Substitutions in a minibinder against an ABM domain-containing protein

The target is an ABM domain-containing protein with this sequence: MSKITLIAKLTAAEGKNDELETVLQGVCDASVEEDGLEIYSAHRANDQDGVYYFFEMYQDGEALAIHGKGDGMKAAMGKFGGLLAGAPEITLMTPLAAKGLDI

The starting minibinder has this sequence: SEDEEADAEAERLLQETLDAIRFLLGQAIAPPGSPEFDRLENALDREFDLLIRLLREQRRIRRRIAAR

Structure prediction before any mutation:
Amino acid sequence: MSKITLIAKLTAAEGKNDELETVLQGVCDASVEEDGLEIYSAHRANDQDGVYYFFEMYQDGEALAIHGKGDGMKAAMGKFGGLLAGAPEITLMTPLAAKGLDI
Amino acid sequence: SEDEEADAEAERLLQETLDAIRFLLGQAIAPPGSPEFDRLENALDREFDLLIRLLREQRRIRRRIAAR
């Protein structure tokens, strides 16, 4: 089973940047216990105020499912309600080539 | 052969399941505790369970193919 990568674009509701950043830090801190979740990172978009990109890499589809069913992810989804200007934009991908990632 | 057809069907269903998961994740703005949020969580749980079953079934099929 090949590894899975995911990008999520998250846009903060007006005035919610700091709160969203706190939630993003919290989900990254909580992720350290998930062995199959190999990369879990949040990034500020430098050219768009309030826009954040989450990059994720899973060792396989089962690791993705374990993460998605986890209490941590469910709690995070609950916290996003009220902080986002709109629906997250999700792109699922298959790794093609990398430096610095074990694909 | 039956195994190659089964592998192709499993792959098709896996892609459909991943597409459903992507779509449901893009709906994650409902208020916590709302009926909409509960339906989203339940739908995601079902798709993730299906994803696991399909992946395990495809692995079994591919092991049979490789053993020939």
């Amino acid at each position: 089973m090949s590894k899975i990568t995911l990008i999520a674009k998250l846009t903060a509701a007006e005035g919610k940047n700091d709160e969203l950043e706190t939630v993003l830090q919290g989900v990254c801190d909580a992720s350290v216990e998930e062995d199959g979740l190999e990369i879990y990172s949040a990034h500020r978009a430098n050219d768009q105020d309030g826009v954040y990109y989450f990059f994720e890499m899973y060792q396989d589809g089962e690791a993705l499912a374990i993460h998605g069913k986890g209490d941590g992810m469910k709690a995070a989804m609950g916290k996003f309600g009220g902080l986002l200007a709109g629906a997250p934009e999700i792109t699922l991908m298959t790794p093609l080539a990398a430096k610095g990632l074990d694909i | 052969s039956e195994d190659e057809e089964a592998d192709a069907e499993a792959e098709r269903l896996l892609q459909e399941t991943l597409d459903a998961i992507r779509f449901l994740l893009g709906q994650a703005i409902a208020p916590p505790g709302s009926p909409e949020f509960d339906r989203l969580e339940n739908a995601l749980d079902r798709e993730f369970d299906l994803l696991i079953r399909l992946l395990r079934e495809q692995r079994r099929i591919r092991r049979r193919i490789a053993a020939r």

All structures and binding outcomes here are computational estimates, and none has been measured.

The first step makes the substitution Leu55Val in the binder's second helix, and predicted binding is greatly improved. Leucine lies against target Met1, Gly61 and Glu62, whereas valine keeps only Gly61. Elsewhere, binder Leu14 reaches target Met1, Ile52 reaches target Glu62, and Leu18 trades target Leu92 for Ile4. The shorter side chain may let both helices settle more favorably. This variant becomes the template, the best design so far, on which further substitutions are made.

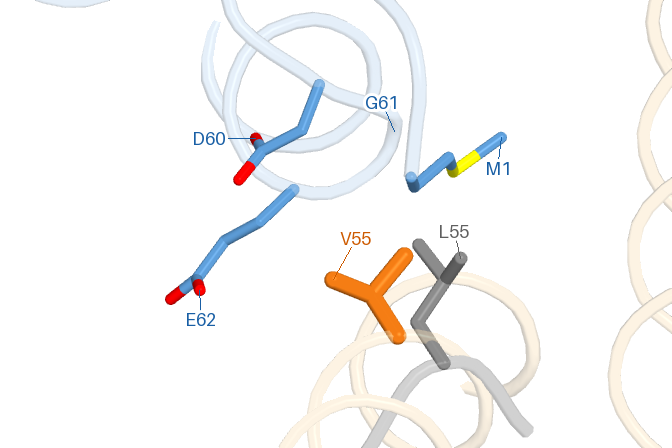
Leu55Val beside target Met1, Asp60, Gly61 and Glu62, with the old side chain gray, the new one orange and target residues blue. These views use one predicted model apiece and draw its polar contacts as dashes; only those that persist from model to model count as bonds in the text.

Ile29Thr/Glu41Gln leaves predicted binding essentially unchanged. In the binder's loop, threonine meets target Ala87 where isoleucine met Leu84 and Gly86, so one contact may compensate for another. Position 41, in the second helix, only grazes the target in either form. The template stays.

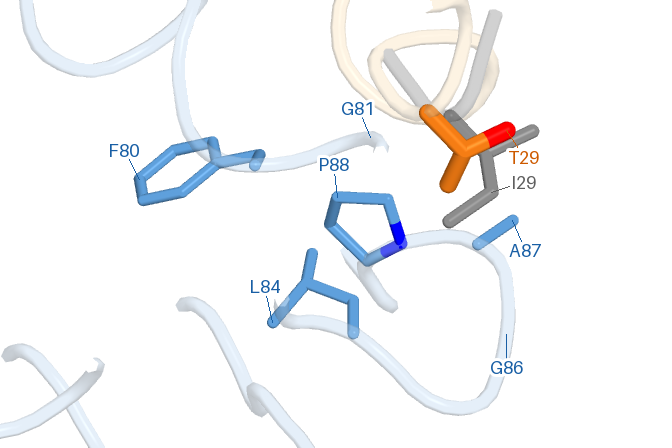
Ile29Thr with target residues including Leu84, Gly86 and Ala87.

Phe48Gln/Arg56Pro is predicted to weaken binding sharply. In the template's second helix, Phe48 covers target Ala65, Gly68 and Lys69, and Arg56 forms a salt bridge with target Glu62. The variant cannot be placed reliably on the target. Losing the ring, losing the charge and putting proline into a helix are all plausible causes, which this step cannot separate.

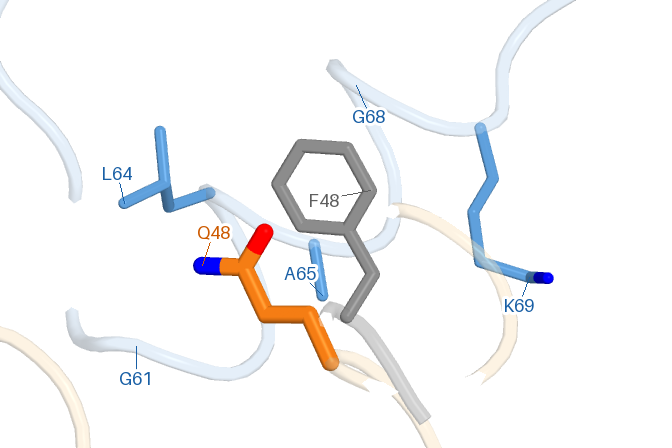
Phe48Gln, with the variant laid onto the template's pose, near target Leu64, Ala65, Gly68 and Lys69.

With Leu14Phe, in the first helix, predicted binding is about the same. The side chain shifts from target Met1 to Gly61, while binder Gln58 picks up Met1. The larger ring seems to redistribute contacts without net benefit and is not kept.

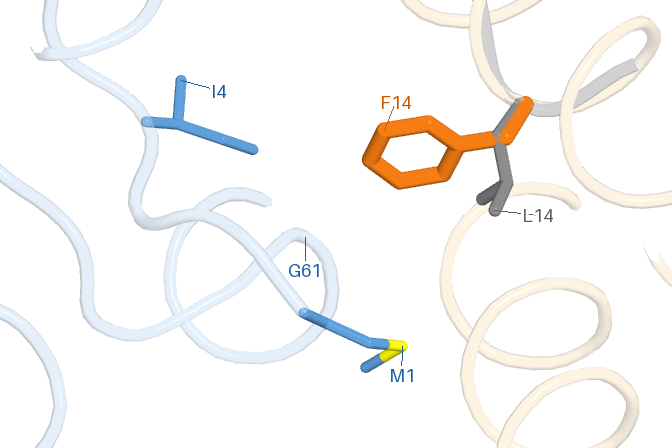
Leu14Phe near target Met1, Ile4 and Gly61.

Leu44Val greatly reduces predicted binding. Leucine reaches from the second helix to target Met77, but valine makes no lasting contact. Binder Phe37 also loses target Gly78, and Asp45 loses its salt bridge to target Lys69. Valine is shorter and less suited to a helix, so it may disturb the surrounding packing.

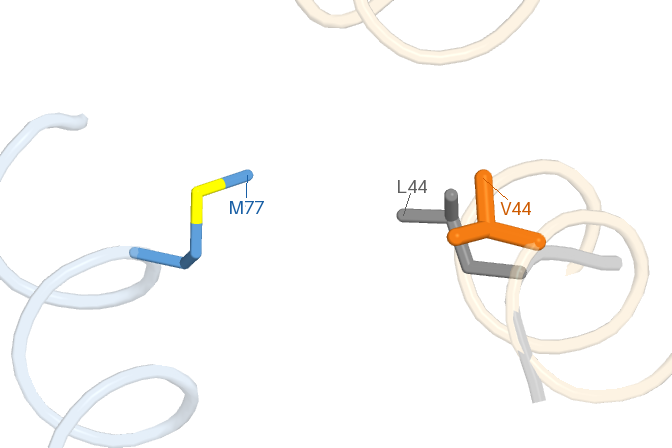
Leu44Val and target Met77.

Predicted binding after Leu51Lys is far weaker. Leu51, in the second helix, rests on target Gly61 and Leu64, and with lysine there is no dependable model of the complex. A likely reason is the cost of burying a charge against an uncharged surface.

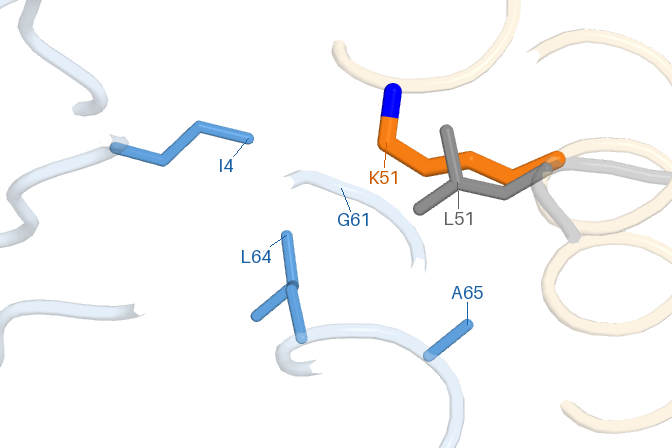
Leu51Lys with target Ile4, Gly61, Leu64 and Ala65.

Pro32Glu/Phe48Tyr is predicted to strengthen binding. Loop residue 32 touches target Gly78 before and after. Tyrosine keeps the ring's contacts with target Ala65, Gly68 and Lys69 and adds Leu64, which binder Ile21 now meets too. The gain comes even though Leu14 leaves target Met1 and Asp45 no longer pairs with target Lys69. Fuller coverage of target Leu64 could explain it, but neither substitution is tested alone. Both enter the template.

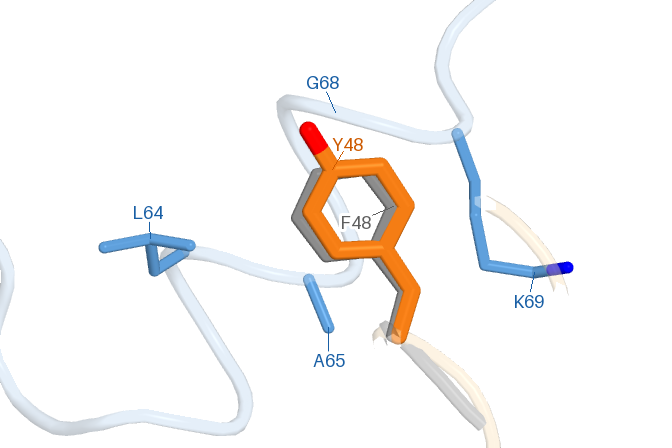
Phe48Tyr beside target Leu64, Ala65, Gly68 and Lys69.

Ala28Met/Arg59Ala makes little difference to predicted binding and is not adopted. Loop residue 28 moves from target Pro88 to Met77, while binder Leu44 loses Met77, so that particular leucine contact appears replaceable. In the second helix, Ala59 gives up arginine's salt bridges to target Asp60 and Glu62. Either these contribute little or the methionine offsets their loss.

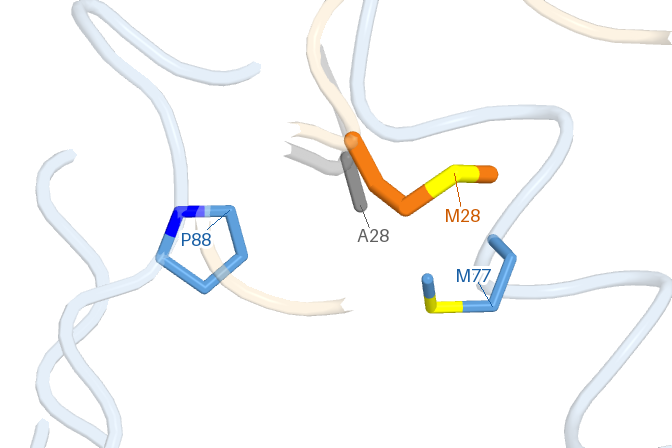
Ala28Met with target Met77 and Pro88.

For Glu41Asn/Tyr48Glu, predicted binding is severely reduced. Glu41 only brushes target Lys74, whereas Tyr48 spans the target helix from Leu64 to Lys69, and the variant finds no reliable placement. Both variants that remove the ring at position 48 behave this way, which suggests that it matters, although each carries a second substitution.

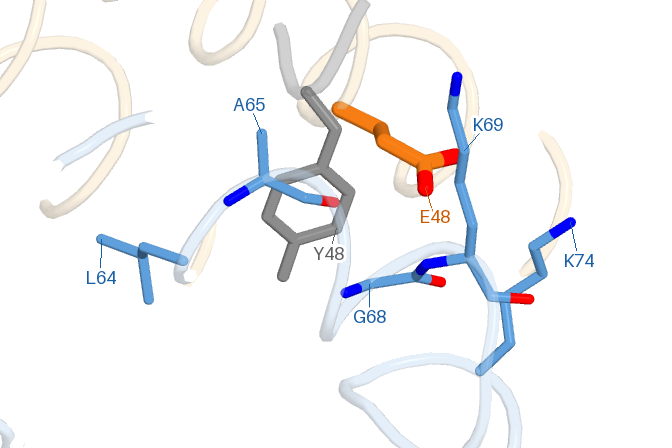
Tyr48Glu near target Leu64, Ala65, Gly68, Lys69 and Lys74.

Ala6Leu/Gly26Ser, both in the first helix, leaves predicted binding level with the template, which is retained. Position 6 has no stable target contact, and position 26 just skims target Ala87, Pro88 and Ile90 as either glycine or serine.

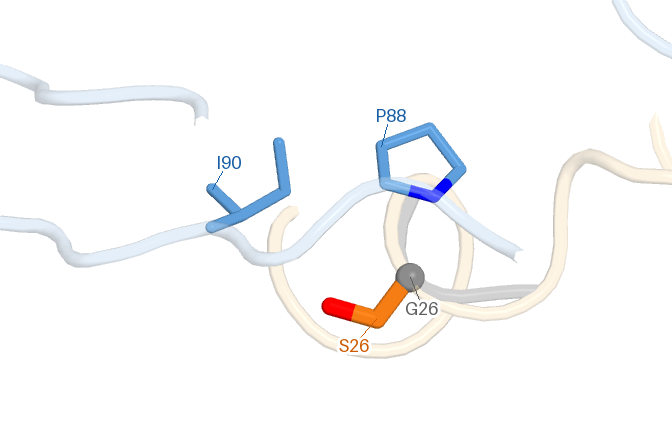
Gly26Ser beside target Pro88 and Ile90.

Predicted binding is effectively unchanged by Arg59His. Histidine loses the salt bridges to target Asp60 and Glu62 and only lightly touches target Met1 and Asp60. These bridges therefore seem dispensable, as is common for charge pairs exposed to water. The template keeps arginine.

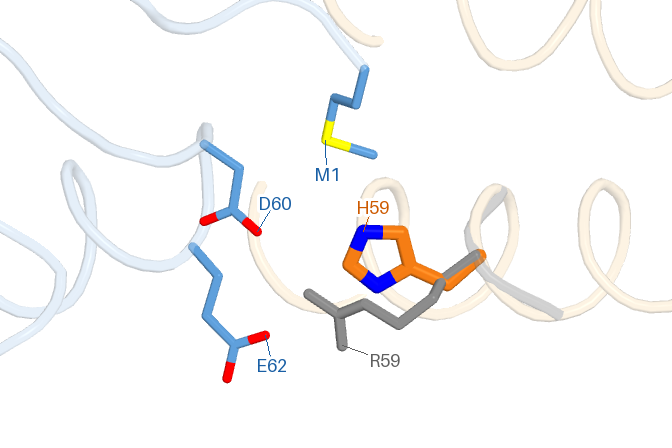
Arg59His near target Met1, Asp60 and Glu62.

Ala28Ser/Leu40Phe has no appreciable effect on predicted binding. Serine gives up alanine's contact with target Pro88, while phenylalanine, in the second helix, sits more fully on target Met77 than leucine does. Binder Ile29 shifts from target Leu84 and Gly86 to Phe80 and Gly81. Gains and losses may balance, and the pair is set aside.

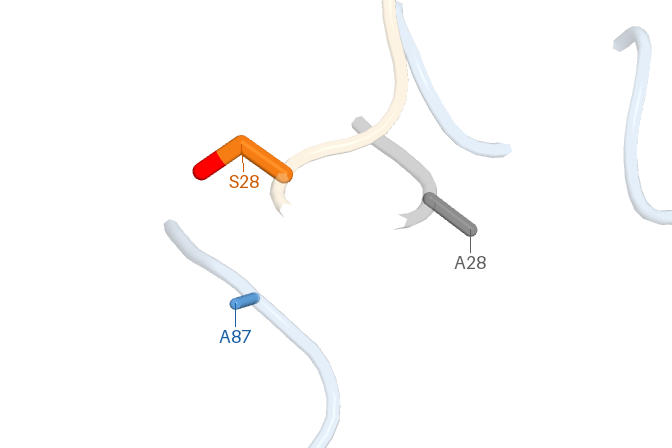
Ala28Ser and target Ala87, with the old binder laid onto the new pose.

With Leu14Ile/Leu25Gln, predicted binding holds steady and the template stands. Neither residue at position 14 engages the target consistently. Further along the first helix, glutamine loses target Met77 but keeps Ile90, suggesting that position 25 can accept a polar side chain of sufficient length.

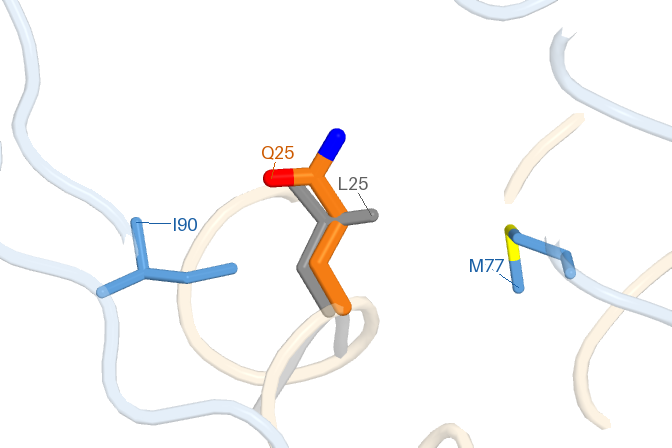
Leu25Gln with target Met77 and Ile90.

Ile29Val/Leu51Phe is predicted to weaken binding greatly. Valine keeps target Leu84 but loses Gly86 and Ala87. Phenylalanine retains target Gly61 and adds Met1, yet binder Leu18 and Ile21 lose target Ile4 and Leu64, respectively. The bulky ring may displace the first helix, though the smaller loop residue could also contribute.

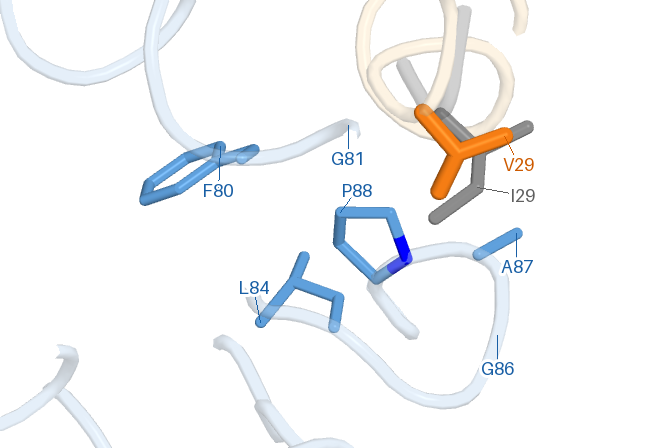
Ile29Val with target residues including Leu84, Gly86 and Ala87.

Leu18Met/Leu51Lys brings a large reduction in predicted binding. In the first helix, methionine meets target Leu64 and Leu92 instead of Ile4, and Ile21 loses target Leu64. Lysine still lies against target Gly61, with no salt bridge to the target to offset its charge. Since Leu51Lys alone is very damaging, it could account for this result.

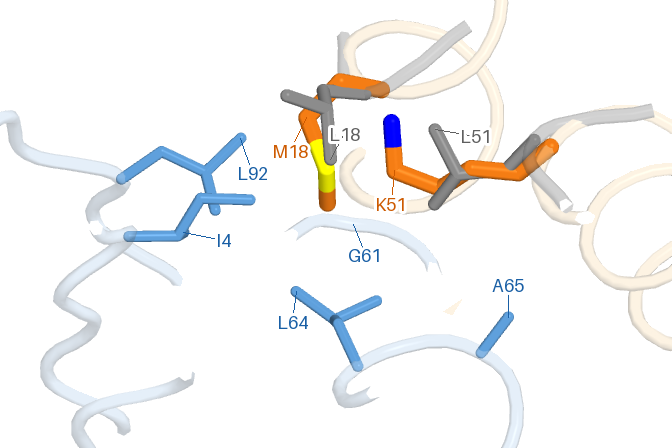
Leu18Met/Leu51Lys near target Ile4, Gly61, Leu64, Ala65 and Leu92.

Ala43Glu leaves predicted binding much as it is. This second-helix position makes no persistent target contact with either side chain, which probably explains why a charge is tolerated. Alanine remains in the template.

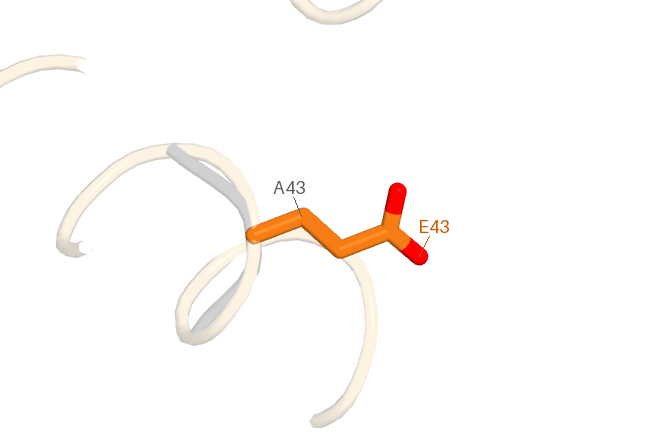
Ala43Glu, with no target residue close enough to be drawn.

With Leu14Ile/Ala30Pro, predicted binding is improved. Direct contacts do not explain why: position 14 still lacks a stable one, and loop residue 30 still only grazes target Gly81. Neighboring Ile29, however, leaves target Leu84 and Gly86 for Met77, Phe80 and Gly81. Proline restricts the backbone and may hold the loop in a favorable shape. That remains an inference, since Ala30Pro is not tested alone and a partly similar shift with Ala28Ser/Leu40Phe brings no gain. Both Ile14 and Pro30 join the template.

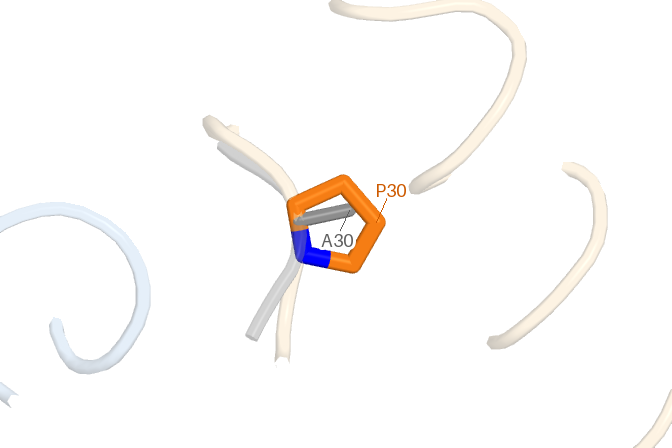
Ala30Pro, with no target residue near enough to be shown.

Asp45Leu/Leu51Arg strongly reduces predicted binding. Position 45, in the second helix, exchanges a salt bridge with target Lys74 for packing against Lys69. Arginine keeps target Gly61 and Ala65 and adds a hydrogen bond to the Gly61 backbone. However, binder Leu18, Arg22 and Tyr48 lose target Ile4, Ile90 and Leu64, respectively. Accommodating arginine may cost more than its hydrogen bond returns, and the missing salt bridge may add to the penalty.

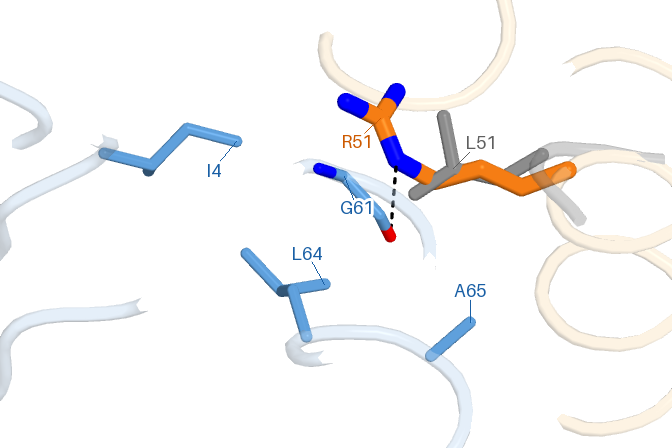
Leu51Arg beside target Ile4, Gly61, Leu64 and Ala65.

The best design overall carries Leu14Ile/Ala30Pro/Pro32Glu/Phe48Tyr/Leu55Val and is predicted to bind far more strongly than the start, with a confidently modelled interface. Its sequence is: SEDEEADAEAERLIQETLDAIRFLLGQAIPPEGSPEFDRLENALDREYDLLIRLVREQRRIRRRIAAR

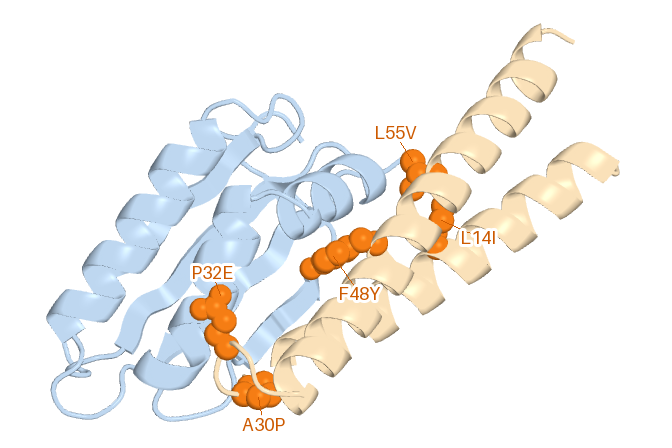
The whole final complex, with the target pale blue, the binder pale orange and side chains that differ from the start as orange spheres.

The predictions favor a binder that fits closely along the target helix from Gly61 to Lys69, using a compact valine at binder position 55, leucine at 51 and an aromatic ring at 48, tyrosine in the best design. Leucine is also preferred to valine at 44. Nonpolar Leu18 and Ile21 cover target Ile4 and Leu64, while Phe37 and Ile29, the latter beside a loop proline, cover the region around target Met77. Binder Asp45, Asp49 and Arg56 complement target Lys74, Lys69 and Glu62, although their individual value is untested.

The predictions tolerate the substitutions tried at binder positions 6, 25, 26, 28, 40, 43 and 59. They disfavor a positive charge at 51 and, on the less direct evidence of paired substitutions, a bulky ring at 51 or the loss of the ring at 48.